A phenylalanine sits among the helical leucines and charged side chains of this site, on a DUF1493 domain-containing protein from an unclassified Pseudomonas. The binder is a 122-residue nanobody, and both chains are numbered sequentially, without antibody-specific numbering. All structures here are models, and every effect on binding is calculated rather than measured.

Target: MNLAPHFPDDRPMHLLMQLLHEELGLPERKTISLGTCVNFDLGCDGADARQLMEALEEQFDVDLNDFDSHRYFHPEGQDLSLKRRAKGRGEKLPMTIGMLYQLIKTQHWDTAELERL

Starting nanobody: QVQLVESGGGLVQAGGSLRLSCAASGSISNAFRLGWYRQAPGKQRELVAVIIGGSVIKYADSVEGRSTISSDNAKNTVYLQLSSLKPEDTAVYYCNAKLQVAPGTSLLKDYWGQGTQVTVSS

Computed backbone of the complex, before any changes:
Amino acid sequence: MNLAPHFPDDRPMHLLMQLLHEELGLPERKTISLGTCVNFDLGCDGADARQLMEALEEQFDVDLNDFDSHRYFHPEGQDLSLKRRAKGRGEKLPMTIGMLYQLIKTQHWDTAELERL
Amino acid sequence: QVQLVESGGGLVQAGGSLRLSCAASGSISNAFRLGWYRQAPGKQRELVAVIIGGSVIKYADSVEGRSTISSDNAKNTVYLQLSSLKPEDTAVYYCNAKLQVAPGTSLLKDYWGQGTQVTVSS
């Protein structure tokens, strides 16, 4: 796993990267940056997305009251819709590693603040 | 396995100050969360001040501007300085550390102290 220059090297980032590896697997040859999208680049969607957000909430005690999964992920039970996924990112917003890192450090999901990252 | 022991509580007059200390039996330098909560009679435990990831400090609104959290990693100790104390600050104050269970996992475990009573008289 290759990390981009200036990638954070603190305890919250180490724990986040361990969680992402456990839940999604991380590519060994791809450069990982704060801009890496868990949905677009790591393929997190549907049930995997629910599991990731539950793990973040459970492990880090983060407040997800403002979180709206439909902004970033397709619903469970529609995972075979090639038309939706094949059209790419037009219907969904990126969820980046940087957003999750900030979530962990601030302890709450703030959609406006995180989407400005 | 990690024990937290609070000290520094007691009776103080309104407007006074206290410094609470929490000694840990093991290393706290890599704690995900380290800090202080409090619980007044009949109320839920609430955050007072915490350090996230060793660097991001959060205070409850009710104590912001009147409190300072710090840590001394060499002594495995976290401190809470409270000033301009009010009767509303009367509570049992608990030290908290949220630590990684083992290397190579995202699992964290909370450790809590026994609590120290702070009583603010008018």

That phenylalanine is the target's F60, which joins L15 and I104 in a hydrophobic patch under the nanobody's F32. Around it, the target's R11, E22, D61 and K105 meet side chains from the CDR loops. Each variant is built on and compared with the reference, the best design so far.

V56->W in CDR2 makes predicted binding far weaker. The valine packs against the target's K105, whereas with tryptophan the complex cannot be modelled with confidence. A rigid indole may be too bulky for this spot, so the valine stays.

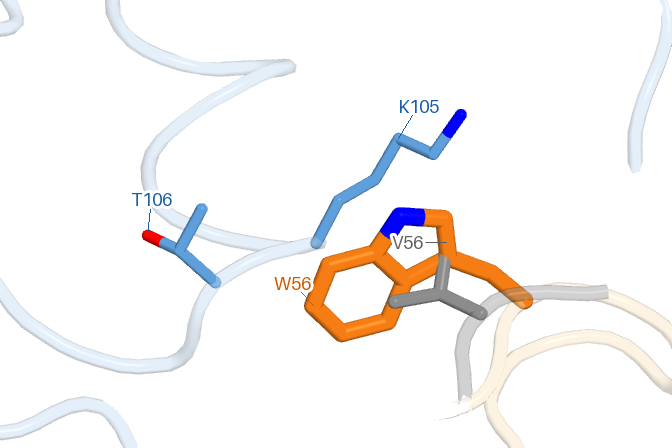
V56->W beside target K105 and T106, with the old side chain in gray, the new one in orange and target residues in blue. In every panel, a dashed line is a polar contact in that particular model; a bond that most other predictions lack is treated as absent in the text.

With V56->E, predicted binding is stronger. Glutamate keeps the packing against the target's K105 and adds a salt bridge to it. That suits a lysine, which offers both a hydrocarbon stem and a positive tip. This variant becomes the reference.

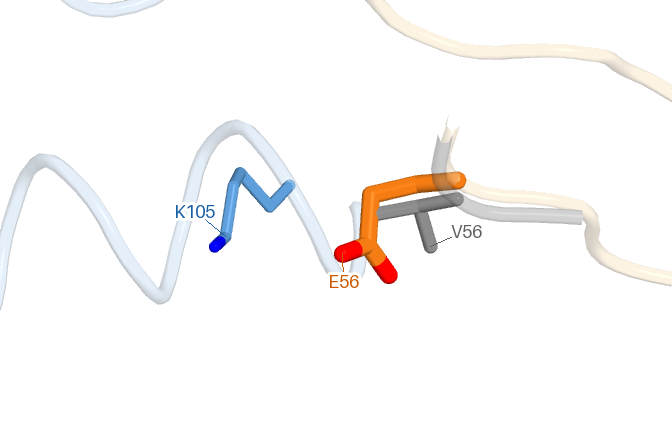
V56->E next to the target's K105.

N30->D in CDR1 leaves predicted binding essentially unchanged. Asparagine packs on the target's R11 and hydrogen-bonds to it through both backbone and side chain. Aspartate keeps the packing but trades those bonds for a salt bridge, apparently an even exchange. N30 is retained.

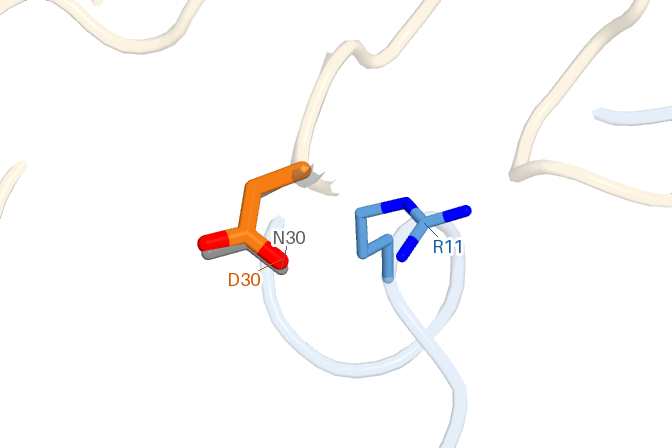
N30->D next to the target's R11.

Predicted binding is much weaker after F32->H, also in CDR1. The phenylalanine rests on the target's L15, F60 and I104, while the histidine variant has no reliable placement. Imidazole is aromatic but polar, and probably a poor partner for so greasy a surface.

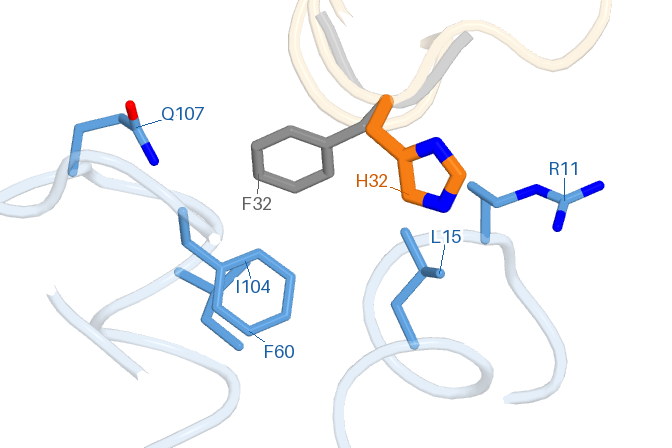
F32->H overlaid on the reference pose, with target R11, L15, F60, I104 and Q107.

F32->D + E56->T + L107->M also gives far weaker predicted binding, with no dependable model of the complex. It puts a charge at the hydrophobic patch, removes the acid paired with the target's K105, and replaces a CDR3 leucine that only grazes the target's Q59. The first two are plausible liabilities, but their effects cannot be separated.

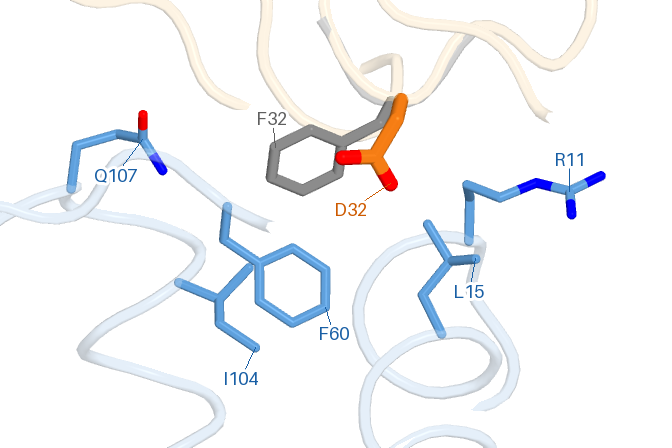
F32->D overlaid on the reference pose, near target L15, F60 and I104.

R33->K in CDR1 strengthens predicted binding. Both residues form a salt bridge with the target's D61. Elsewhere, the nanobody's K98 gains packing on D61, while its Q100 loses a hydrogen bond to the target's R11. The slimmer lysine may leave K98 more room around the shared aspartate, though the contacts do not settle this. K33 joins E56 in the reference.

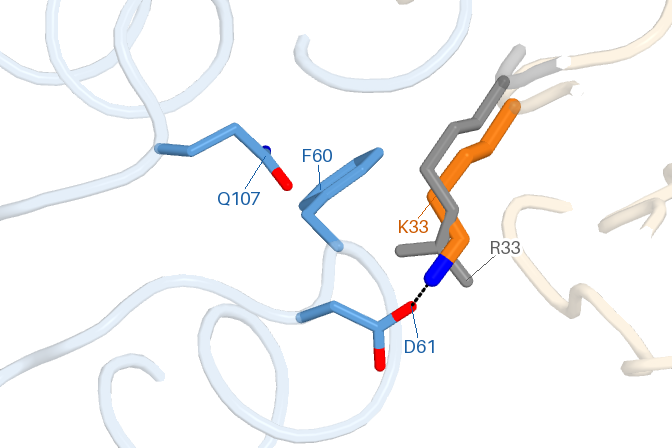
R33->K with the target's F60, D61 and Q107.

L108->S in CDR3 weakens predicted binding sharply. The leucine packs on the target's L15 and F60, and its backbone hydrogen-bonds to Q59. With serine, the docking becomes uncertain, perhaps because a small hydroxyl side chain leaves that nonpolar surface uncovered. The leucine is kept.

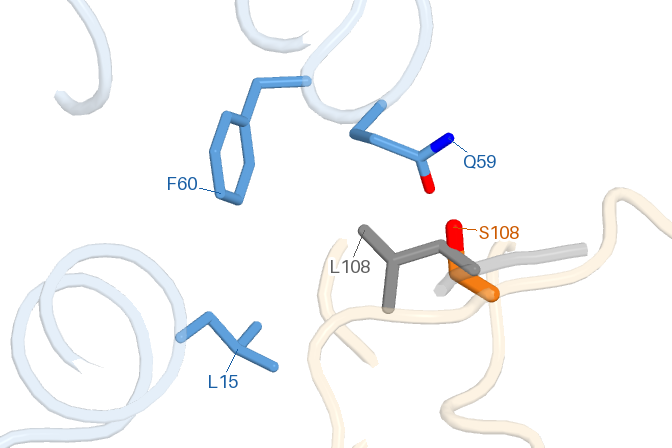
L108->S overlaid on the reference pose, beside target L15, Q59 and F60.

For F32->W + G104->E + S106->D, predicted binding is far weaker, and no trustworthy arrangement emerges. In the reference, CDR3's G104 skims the target's Q18 and E22, while S106 packs on Q18 and L19 and hydrogen-bonds to E22. The new acids could be repelled by E22, and tryptophan could overcrowd the patch that F32 covers. Any of these may contribute.

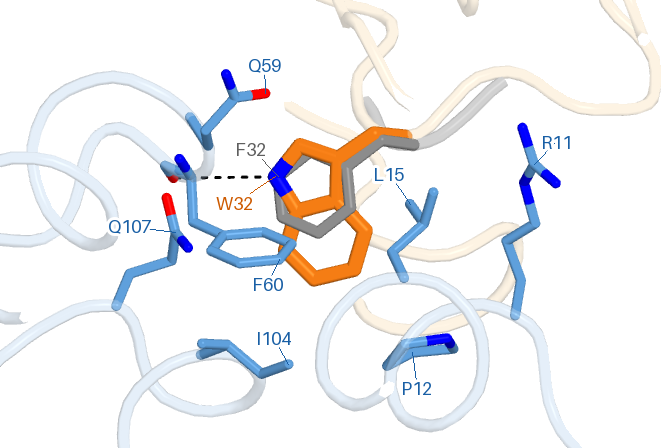
F32->W among target residues including P12, L15, F60 and I104.

F32->Y makes predicted binding weaker. Tyrosine preserves the packing on the target's L15, F60 and I104 and adds hydrogen bonds to Q107 and the F60 backbone. The nanobody's K98 also gains bonds to the backbone of target E58 and Q59. These contacts do not explain the loss, although stripping water from a hydroxyl can cost more than its new bonds return. The reference keeps F32.

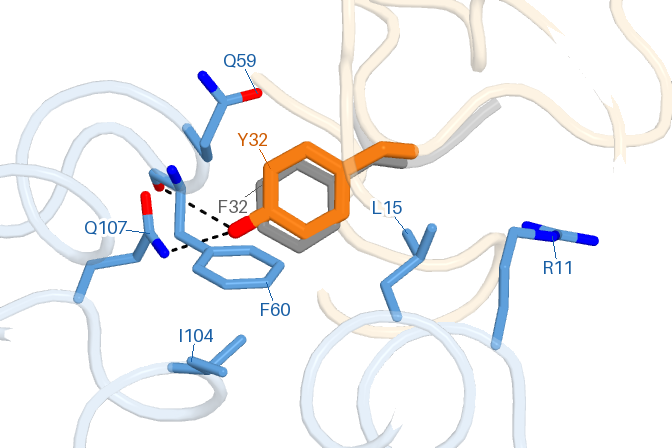
F32->Y with target residues including L15, Q59, F60, I104 and Q107.

Predicted binding becomes much weaker with G53->R in CDR2. The glycine backbone hydrogen-bonds to the target's R11, and the arginine variant cannot be placed reliably. A long cation next to R11 plausibly brings both crowding and repulsion, so the glycine remains.

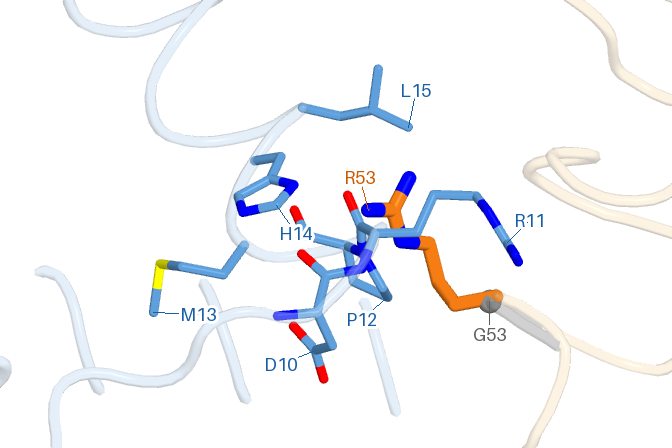
G53->R overlaid on the reference pose, by the target stretch from D10 to L15.

A102->N in CDR3 gives stronger predicted binding. Neither residue makes a persistent contact with the target. However, the backbone of neighbouring P103 now hydrogen-bonds to the target's Q18, and the nanobody's K98 bonds to the backbone of target E58. The effect seems indirect, possibly through the shape of the loop. N102 is carried forward.

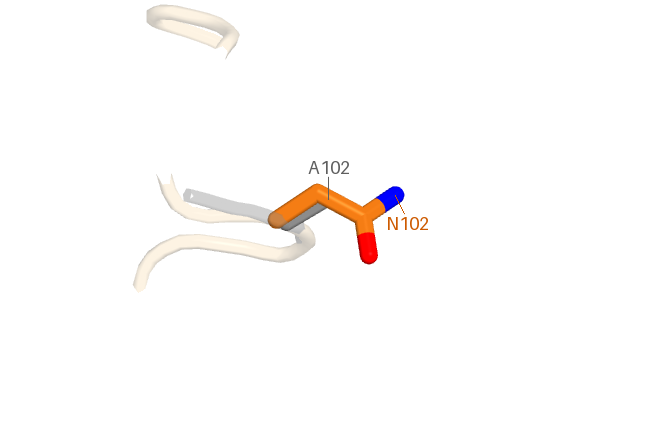
A102->N, with no target residue near enough to be drawn.

After F32->S, predicted binding is far weaker and the binding mode is unresolved. Serine is too short and polar to replace a phenyl ring against the target's L15, F60 and I104. As with histidine, the likely cost is lost hydrophobic packing.

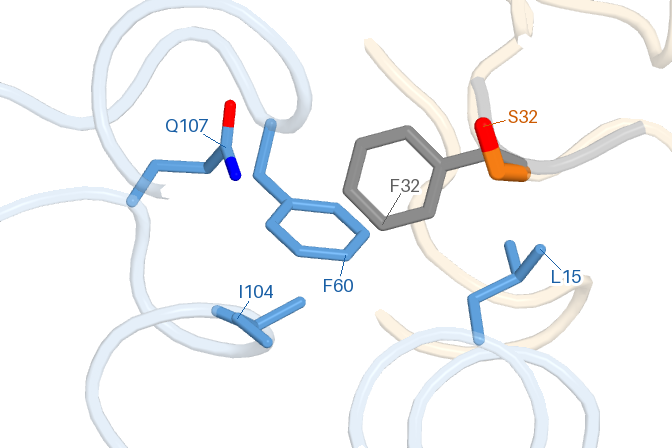
F32->S overlaid on the reference pose, with target L15, F60, I104 and Q107.

F32->L + G104->Y + S106->V makes predicted binding stronger and becomes the reference. L32 keeps the target's L15 and F60, leaves I104 and picks up P12. V106 gives up serine's side-chain hydrogen bond to the target's E22 but keeps the backbone one, and its packing extends from Q18 and L19 to E22, Q59 and F60. Y104, like the glycine before it, only brushes Q18 and E22.

Elsewhere in this variant, the nanobody's K33 gains packing and a hydrogen bond with the target's Q107. Its K98 loses the bond to target E58, and its L108 no longer packs on L15 or F60. The hydrophobic coverage appears to be redistributed toward V106, but no single substitution can be credited.

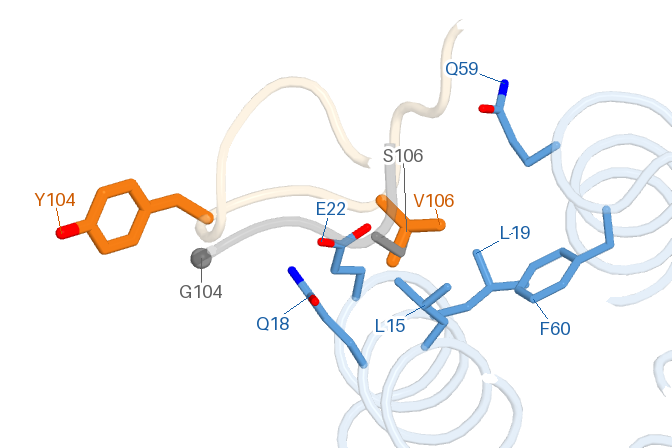
S106->V + G104->Y with the target's L15, Q18, L19, E22, Q59 and F60.

I52->K in CDR2 leads to much weaker predicted binding. Isoleucine packs against the target's Q107, whereas lysine yields no credible docking. Swapping a branched hydrocarbon for a flexible cation may spoil that fit and add unwelcome charge near the target's K105. I52 stays.

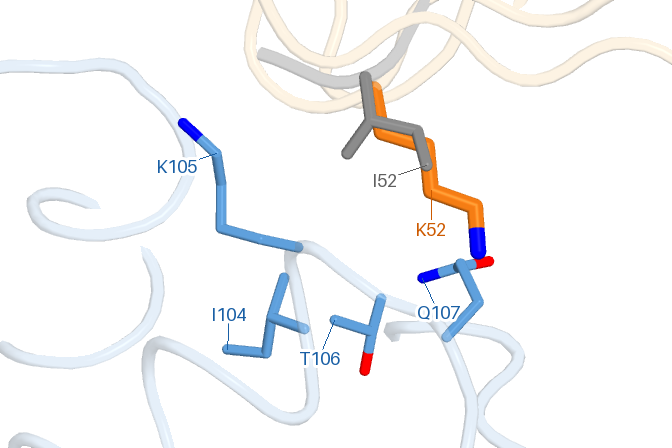
I52->K overlaid on the reference pose, beside target I104, K105, T106 and Q107.

With Q100->S in CDR3, predicted binding is far weaker, and the position of the nanobody becomes doubtful. In the current reference, glutamine packs on the target's L15 and hydrogen-bonds to R11 and Q18. Serine is also polar but presumably lacks the reach to do both jobs, and it is not adopted.

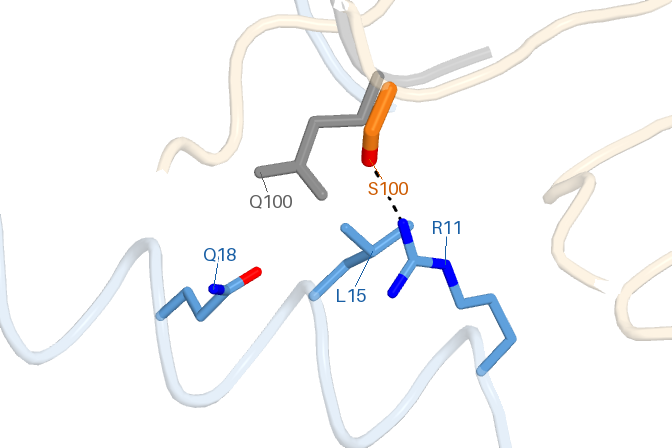
Q100->S with the target's R11, L15 and Q18.

L32->F + T105->E + L108->Q weakens predicted binding greatly. F32 returns to the target's L15, F60 and I104 and leaves P12. In CDR3, T105 lightly touches the target's Q18 and E22, while E105 grazes only Q18. Q108 keeps the backbone bond to target Q59, adds a side-chain bond to that residue's backbone and packs on L15.

The nanobody's K58 and K98 also gain contacts, with target T106 and E58 respectively. But its K33 loses hold of the target's Q107, and V106 loses its backbone bond to E22. The new acid may push CDR3 away from E22, though the combination leaves the cause open.

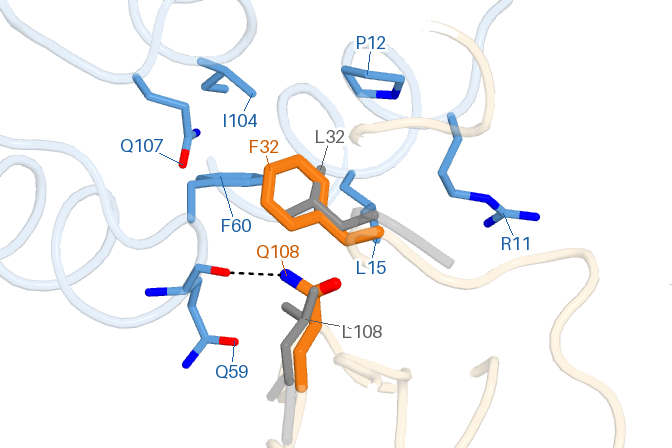
L32->F + L108->Q with target residues including P12, L15, Q59, F60 and Q107.

The best design overall therefore carries F32->L + R33->K + V56->E + A102->N + G104->Y + S106->V. Its predicted binding is far stronger than that of the starting nanobody, and its interface is modelled with confidence.

Final nanobody: QVQLVESGGGLVQAGGSLRLSCAASGSISNALKLGWYRQAPGKQRELVAVIIGGSEIKYADSVEGRSTISSDNAKNTVYLQLSSLKPEDTAVYYCNAKLQVNPYTVLLKDYWGQGTQVTVSS

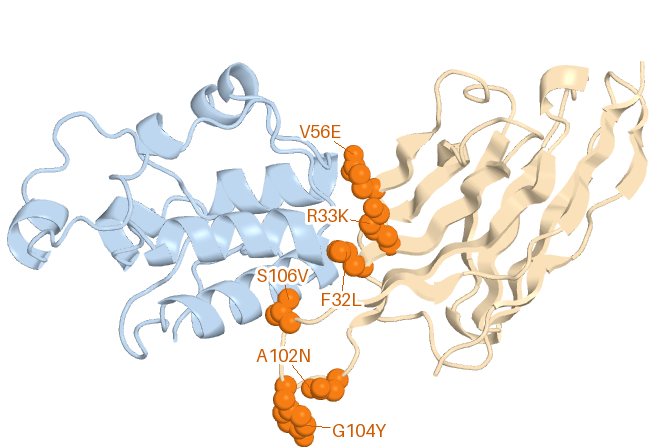
The whole final complex, with the target in pale blue, the nanobody in pale orange and side chains that differ from the start as orange spheres.

The predictions favor a nonpolar core over the target's L15 and F60. That means leucine or phenylalanine at nanobody position 32, with the best design pairing L32 with V106. Leucine is preferred to serine at 108, and Q100 is worth keeping for its reach across the target's R11, L15 and Q18.

Around that core, the models favor lysines at 33 and 98 facing the target's D61, glutamate at 56 and isoleucine at 52 against the target's Q107. E56 packs on the target's K105, although their salt bridge is not evident in the final model. Asparagine helps at 102, apparently indirectly, and position 30 accepts asparagine or aspartate.

The substitutions to avoid, by the same predictions, are polar residues at 32 (even tyrosine), tryptophan at 56, lysine at 52 and arginine in place of G53. Acids at nanobody positions 104 to 106, near the target's E22, also look unfavorable, though they appear only in combined variants.